Client: What are the target and the starting binder?

Consultant: The target is a restriction endonuclease from Marinobacter, possibly just one domain of it. The binder is a 90-residue minibinder made largely of helices.

Target sequence: MNEHVYVPIEVALYKELLDRYPGAANSTIQSVIGDFLERTREDFVFEEKRGVYWDKIFLPNGTQIRTKYFNETLVGEIENERIVWRNEEYGSISQMVNTMRGNTSNNAWKVSEVRRPGDSVWYAADRLR

Starting design: MLKKLVKELIKILEELEKNPRARFGAKVLKKEVKEIANDKSLTDDQKLDKILYYASLFLKKLKKKGFSDKELKALSEIIKKFEKEKKKRQ

Modelled complex:
Amino acid sequence: MNEHVYVPIEVALYKELLDRYPGAANSTIQSVIGDFLERTREDFVFEEKRGVYWDKIFLPNGTQIRTKYFNETLVGEIENERIVWRNEEYGSISQMVNTMRGNTSNNAWKVSEVRRPGDSVWYAADRLR
Amino acid sequence: MLKKLVKELIKILEELEKNPRARFGAKVLKKEVKEIANDKSLTDDQKLDKILYYASLFLKKLKKKGFSDKELKALSEIIKKFEKEKKKRQ
Repeated sequence: MNEHVYVPIEVALYKELLDRYPGAANSTIQSVIGDFLERTREDFVFEEKRGVYWDKIFLPNGTQIRTKYFNETLVGEIENERIVWRNEEYGSISQMVNTMRGNTSNNAWKVSEVRRPGDSVWYAADRLR
Repeated sequence: MLKKLVKELIKILEELEKNPRARFGAKVLKKEVKEIANDKSLTDDQKLDKILYYASLFLKKLKKKGFSDKELKALSEIIKKFEKEKKKRQ
């Protein structure tokens, strides 16, 4: 692992590092950044910025969409900006939900629930609309 | 109105940056909010929903870290303003 990136640092800040840690300024920077990243690992969950929109509603990658059909609960997902159920991609949420419900015609907003990453509960899709 | 709400949220996040316990998360959310606000591929309604989603996650995270309701008052209030604006546009 010999890959590096180069970032600017203020001269005054670097001079202070040199004064405090002669001969170890660069290794101290690496250690401080590593410690910061470890200490803050759980401060903010890194969320995928990508997803799809269902009309006005942002559905980030990792979103689950579920529907009940004949005592069966069927769950699709948003994955890599795609609408997916049982390893098949769909052109719309409605298309996926109709297929999940035995190739019937449905109002997906009325028959589906949505849970976005970080949600603790399922939301009726129509309520989010 | 979205521009006004975004400016208000950014100011609130800048105040939170003064607290070491919230500084990193506030900086990350501020960057995200600015990027969403400037995203020309999104409608204002889409921007509103996405910003509201991320701000709500941040509030939840700070509550888990033990921030009091008093410490989170400004953030909670701006989230309610975003929710109210979203309802107006339904």

Client: Where does the starting design sit on the target?

Consultant: Helices 2 and 3 of the binder do most of the work. On helix 2, binder F24 packs against target F36 and T40, while binder E32 and E35 form salt bridges with target K49. On helix 3, binder D45 pairs with target K56 and binder D49 with target R116. Between them, binder Q46 packs on target Y53 and K56 and hydrogen-bonds to the backbone of D55. Further along, binder Y53 packs on target P60 and R116, and binder K65 pairs with target D43. All of this, structures and binding outcomes alike, is computed rather than measured, so experiments could show something different.

Client: Take E32Y+D45W+K65H first. Is this variant a poorer binder of the target than the running best, which for now is the starting design?

Consultant: Yes, a much poorer binder by prediction, so the starting design stays. Binder E32, D45 and K65 pair with target K49, K56 and D43 respectively, and the model finds no dependable placement for the variant. A likely reason is the loss of charge pairing, since tyrosine and tryptophan carry no charge and histidine is at best weakly positive. The three substitutions come together, so none can be blamed alone.

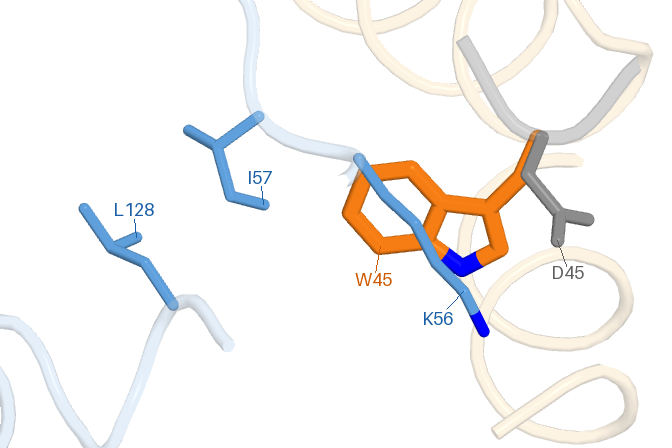
Close-up of D45W laid onto the earlier design's pose, with the old side chain in gray, the new one in orange and target residues K56, I57 and L128 in blue. The close-ups each come from a single predicted structure, whose polar contacts are dashed; a bond that most other predictions lack is treated as absent in the text.

Client: How's binding affected by L57Y, on helix 3?

Consultant: It isn't, really, according to the prediction, and the starting design is kept. Binder L57 packs on target G118. Tyrosine reaches more of the surface, touching target F44, V45, P117 and G118, yet the wider contact brings no predicted gain. The contacts alone don't say why.

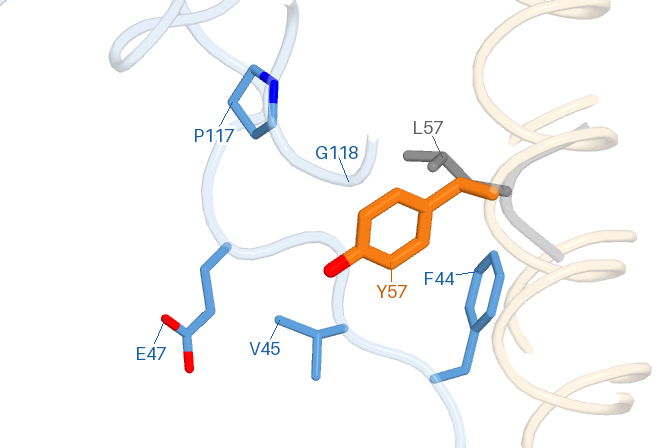
Close-up of L57Y, with target residues F44, V45, E47, P117 and G118 drawn.

Client: Report the expected binding outcome of Y53D relative to the running best.

Consultant: Likely badly impaired relative to the reference, which remains the starting design. Binder Y53 packs on target P60 and R116, and its side chain hydrogen-bonds to the backbone of P117. With aspartate, the predicted binding mode is no longer reliable. Aspartate could in principle attract R116, but it is small and lacks the aromatic ring, and that lost packing surface probably matters more.

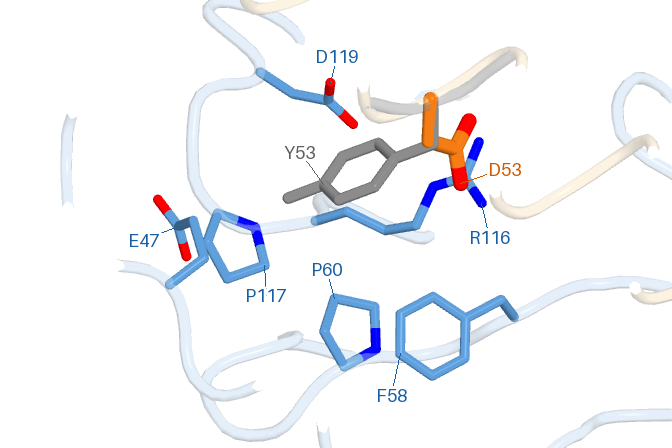
Close-up of Y53D laid onto the earlier design's pose, with target residues E47, F58, P60, R116, P117 and D119 drawn.

Client: Is the Q90W variant a poorer binder than the running best?

Consultant: No, it is predicted to be an equivalent binder, and the starting design is retained. Binder Q90, at the end of the chain, hydrogen-bonds through its side chain to the backbone of target R129. Tryptophan gives that up and makes only slight contact with target K56. The lost hydrogen bond therefore seems to count for little here.

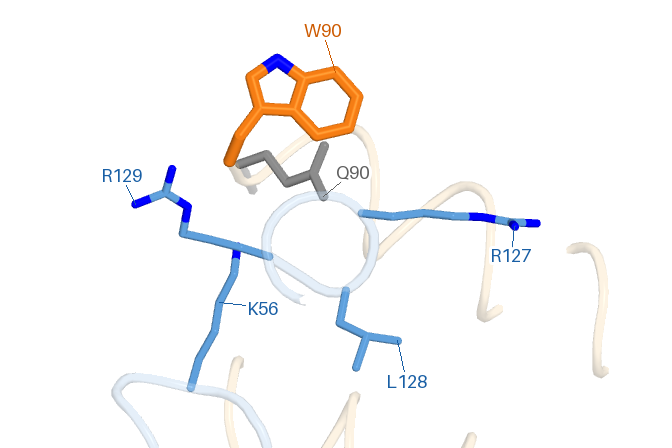
Close-up of Q90W, with target residues K56, R127, L128 and R129 drawn.

Client: How's binding affected by Q46F?

Consultant: Negatively, and strongly so in the prediction; the starting design still leads. Binder Q46 packs on target Y53 and K56 while its side chain hydrogen-bonds to the backbone of D55. The variant has no trustworthy predicted placement. Phenylalanine could still offer packing, but its side chain cannot hydrogen-bond as glutamine's does, which may be what is missed.

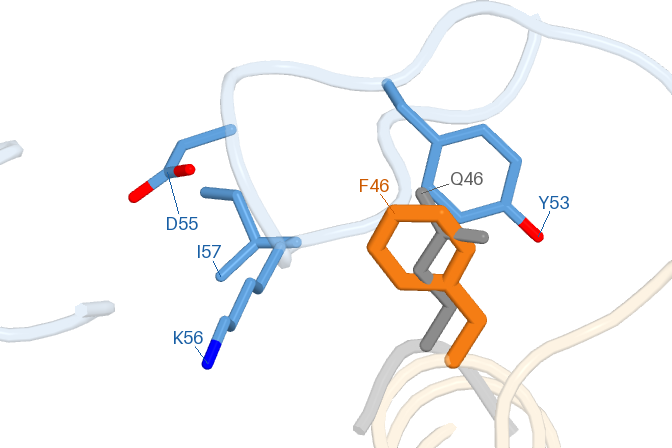
Close-up of Q46F, with target residues Y53, D55, K56 and I57 drawn.

Client: Report the expected binding outcome of L42F, in the loop before helix 3.

Consultant: Likely comparable to the reference, so the starting design carries on. Binder L42 packs on target Y53, and F42 does the same. Binder L29 also picks up a contact with target F44, without a predicted benefit. One hydrophobic side chain seems to serve about as well as the other against this tyrosine.

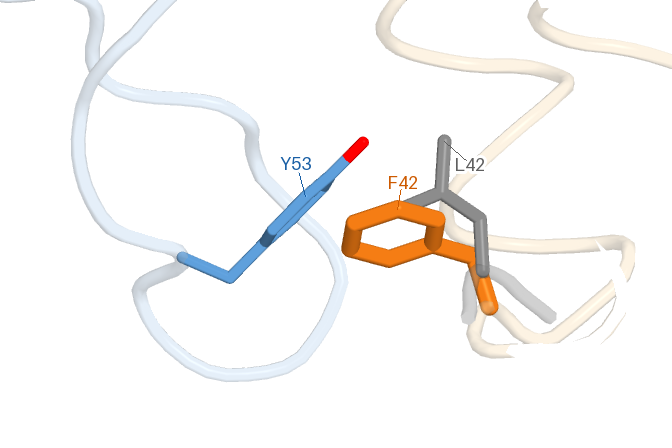
Close-up of L42F, with target residue Y53 drawn.

Client: Is the E32N+D45E+Q46V variant a poorer binder than the running best?

Consultant: Yes, a far poorer one by prediction, and the starting design holds its place. No dependable binding mode comes out of the model. E32N removes the charge that pairs with target K49, D45E keeps the negative charge near target K56 but on a longer side chain, and Q46V removes the hydrogen bond to the backbone of target D55. The loss at position 46 would fit the result for Q46F, though this variant cannot separate it from the others.

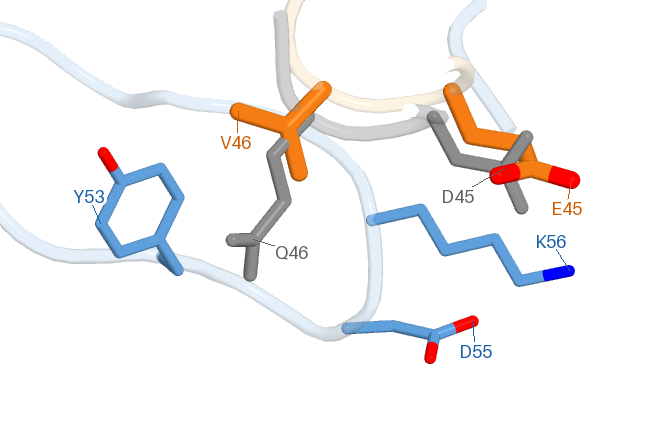
Close-up of Q46V and D45E, with target residues Y53, D55 and K56 drawn.

Client: How's binding affected by I12V+R23K+V28Q+F67L?

Consultant: Positively, in the prediction, and this variant becomes the best design so far. Binder positions 12, 23 and 67 have no lasting contact with the target before or after. Binder V28, on helix 2, has none either, but Q28 packs on target F44. That new contact may contribute, since glutamine is longer than valine and can reach further. Still, the four substitutions arrive together and the gain cannot be assigned to one.

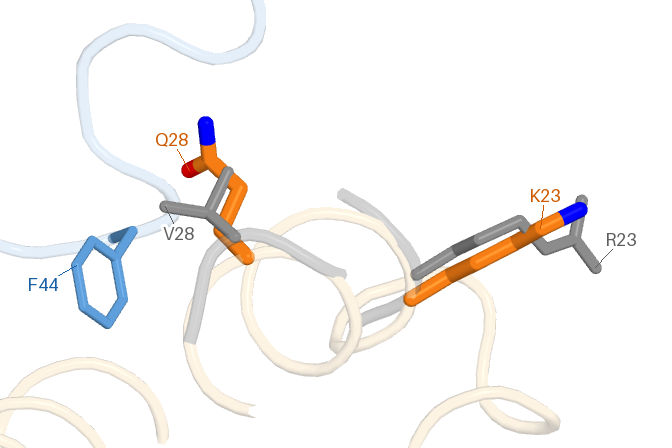
Close-up of V28Q and R23K, with target residue F44 drawn.

Client: Report the expected binding outcome of L29F+Y54F+K60P, made on that new design.

Consultant: Likely impaired relative to the reference, so the substitutions are dropped. F54 packs on target K49, and binder L57 and F58 gain contacts around target F46 and F44. Against that, binder K60 loses its side-chain hydrogen bond to the backbone of target G118, and binder F24 lets go of target F36 and T40. F29 gains no steady contact. Proline tends to disrupt a helix, and position 60 lies in helix 3, so K60P is a plausible culprit, but the variant doesn't isolate it.

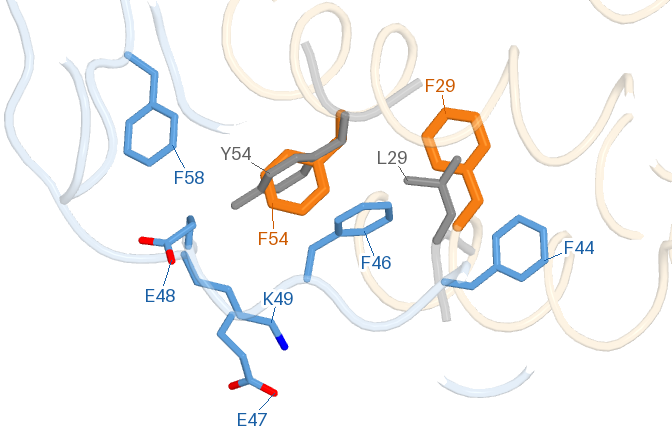
Close-up of Y54F and L29F, with target residues F44, F46, E47, E48, K49 and F58 drawn.

Client: Is the E35K variant a poorer binder than the running best?

Consultant: No, it is predicted to be a better binder, and it takes over as the best design so far. In the design it replaces, binder E35 makes only slight contact with target K49. K35 instead forms a salt bridge with target E48. There is a cost: binder E32 loses its salt bridge with target K49 and now lies near E48, a like charge. Binder Q28 shifts onto target F46, and binder Y53 adds packing on K49. As a single substitution, E35K accounts for the predicted gain, probably through the new pairing of opposite charges.

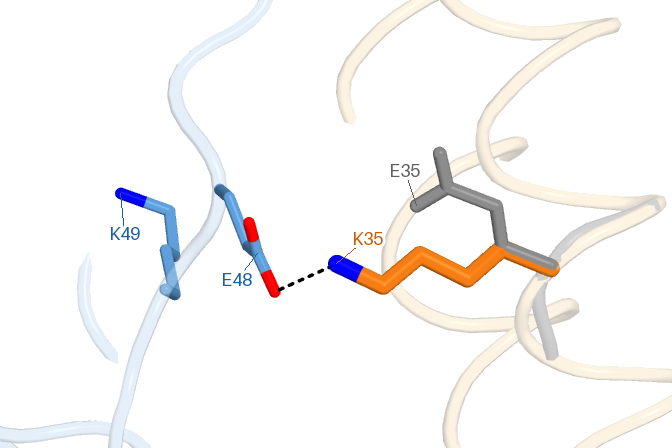
Close-up of E35K, with target residues E48 and K49 drawn.

Client: How's binding affected by E32A+F58M+L59N?

Consultant: Positively, by prediction, and this variant is carried forward as the new best. Binder E32 packs on target F46 but sits near the like charge of E48; A32 packs on both. M58 keeps the contact with target F44 that F58 makes, and position 59 has no steady contact either way. Elsewhere, binder K60 gains a salt bridge with target D119, while binder K65 loses its own with D43. Relief of the repulsion at position 32 is a reasonable guess at the cause, but the three substitutions are not tested apart.

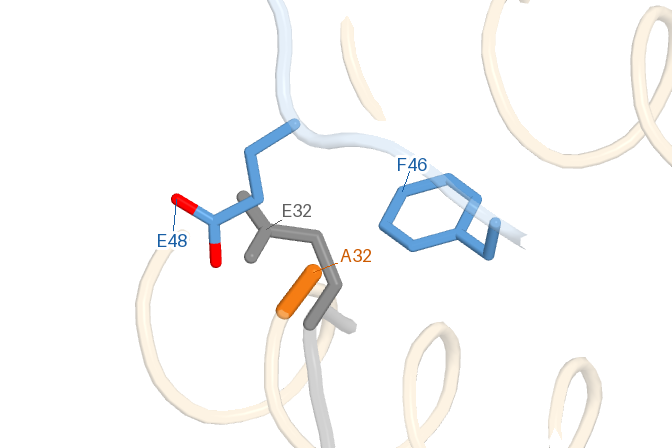
Close-up of E32A, with target residues F46 and E48 drawn.

Client: Report the expected binding outcome of K61L relative to the running best.

Consultant: Likely impaired relative to the reference, which stays in place. Binder K61 packs on target F44, whereas L61 packs on target E42 and D43. Binder K65 recovers its salt bridge with D43, but A32 loses E48, L57 loses K49 and M58 loses F44. A leucine offers nothing to pair with the two acidic residues it now faces, which may be part of the reason.

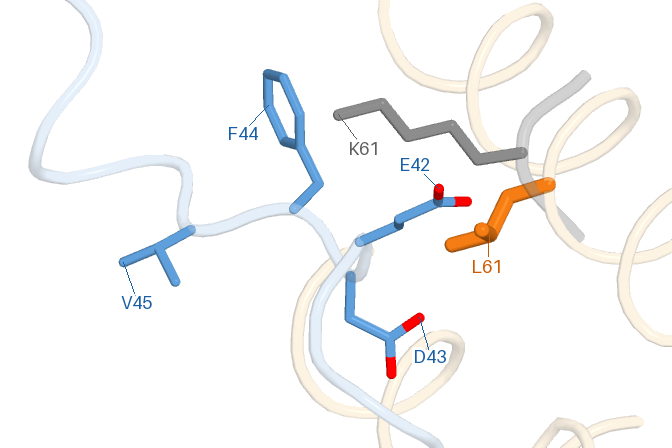
Close-up of K61L, with target residues E42, D43, F44 and V45 drawn.

Client: Is the Q28N variant a poorer binder than the running best?

Consultant: Yes, a much poorer binder in the prediction, and the best design so far is unchanged. Yet N28 still packs on target F46, as Q28 does, and binder K65 even gains a salt bridge with target D43. Asparagine is shorter than glutamine and may fit less well, but the contacts don't explain so large a drop.

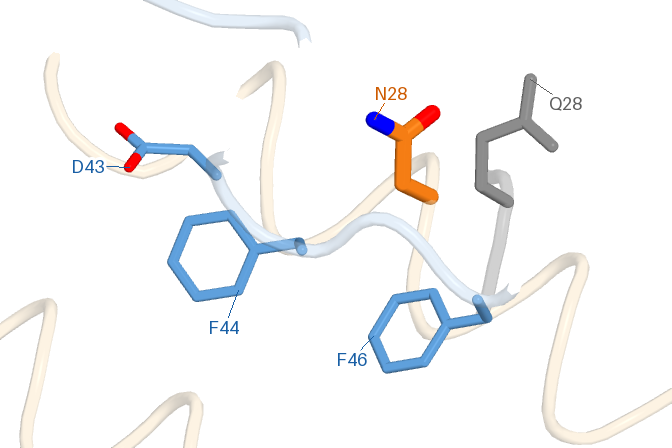
Close-up of Q28N, with target residues D43, F44 and F46 drawn.

Client: How's binding affected by Q46K+K50Y+Q90L?

Consultant: Negatively, with a large predicted loss, so none of the three is kept. The variant's placement on the target cannot be relied on. Binder Q46 packs on target Y53 and K56, with its side chain hydrogen-bonded to the backbone of D55; binder K50 packs on target Y53 and F58; and binder Q90 contacts target R129. Lysine at 46 would bring a positive charge close to target K56, a likely source of repulsion. The shares of the other two remain unknown.

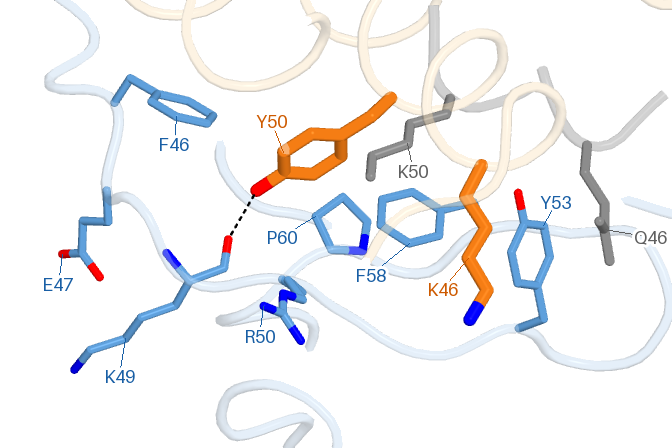
Close-up of K50Y and Q46K, with target residues F46, E47, K49, R50, Y53, F58 and P60 drawn.

Client: Report the expected binding outcome of Y54M+L62I+R89V.

Consultant: Likely strongly impaired relative to the reference, and the best design so far stands. M54 still packs on target F46 and K49, but loses the side-chain hydrogen bond that binder Y54 makes to the backbone of K49; methionine has no hydroxyl to replace it. I62 loses the packing of binder L62 on target F44, and binder A32 loses both F46 and E48. V89 gains a backbone hydrogen bond to target K56. The lost contacts at 54 and 62 fit the result, but their effects are not separated.

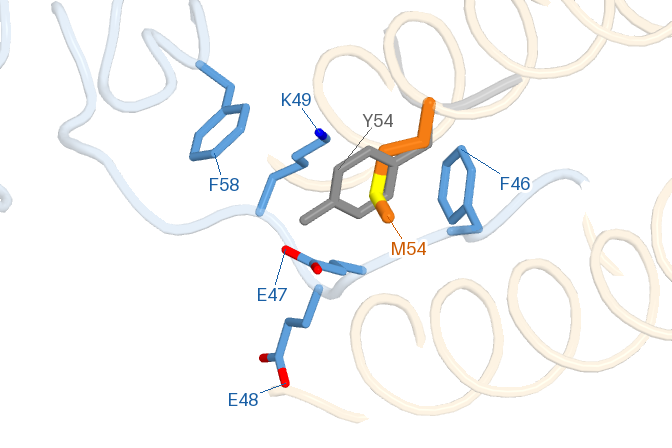
Close-up of Y54M, with target residues F46, E47, E48, K49 and F58 drawn.

Client: Is the Q46Y+D49E+Y53L+K65N variant a poorer binder than the running best?

Consultant: Yes, a far poorer one by prediction, and it is set aside. All four positions touch the target beforehand: binder Q46 at Y53, K56 and D55, D49 at I57, F58 and R116, Y53 at K49, F58, P60, R116 and P117, and K65 at the backbone of E42. The variant has no well-defined predicted binding mode. Changing this much of helix 3 at once probably removes several contacts together, the aromatic packing of Y53 among them, but no single substitution can be held responsible.

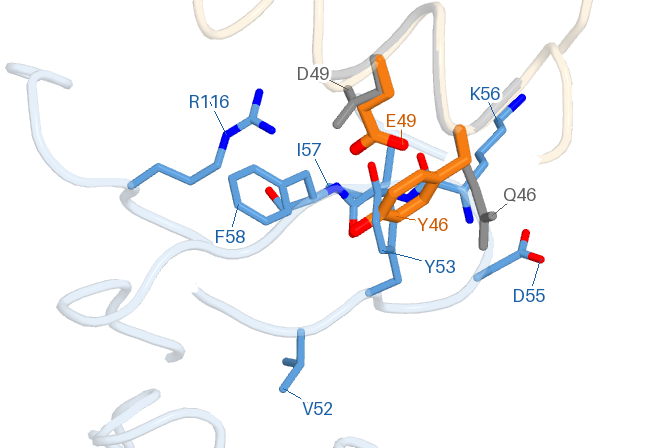
Close-up of Q46Y and D49E laid onto the earlier design's pose, with target residues V52, Y53, D55, K56, I57, F58 and R116 drawn.

Client: Which design comes out best overall?

Consultant: The E32A+F58M+L59N variant, which also carries I12V, R23K, V28Q, F67L and E35K. It is predicted to bind far better than the starting design.

Final design: MLKKLVKELIKVLEELEKNPRAKFGAKQLKKAVKKIANDKSLTDDQKLDKILYYASLMNKKLKKKGLSDKELKALSEIIKKFEKEKKKRQ

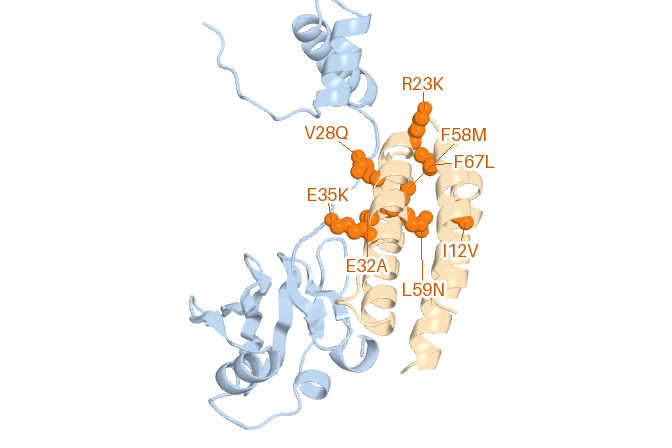
The whole final complex, with the target in pale blue, the binder in pale orange and the side chains that differ from the start shown as orange spheres.

Client: So what does this target want from a binder?

Consultant: The predictions favor a helix 3 that keeps its polar and aromatic anchors. Position 46 wants glutamine, which packs on target Y53 and K56 and hydrogen-bonds to D55: phenylalanine fails there alone, and valine, lysine and tyrosine fail in combinations. Position 53 wants tyrosine, packed around target P60 and R116; aspartate fails alone, and leucine fails in a group. Aspartates at 45 and 49 suit the positive target residues K56 and R116, though their replacements are only tried alongside others. Tyrosine at 54 also looks worth keeping, with the same doubt.

On helix 2, the clearest lesson is charge. Lysine at 35 suits target E48, and a small, neutral alanine at 32 probably avoids repulsion there. Glutamine at 28 is favored over asparagine, for reasons the contacts leave open.

Around target F44, methionine at 58 and leucine at 62 supply hydrophobic packing, while position 61 does better with lysine than leucine, near the acidic E42 and D43. Positions 42, 57 and 90 look more forgiving: L42F, L57Y and Q90W each change little when made alone in the starting design.

What to avoid, then, is an acidic side chain facing E48, the loss of Q46 or Y53, and, more tentatively, a proline within helix 3. Extra contact is no guarantee either, as L57Y shows.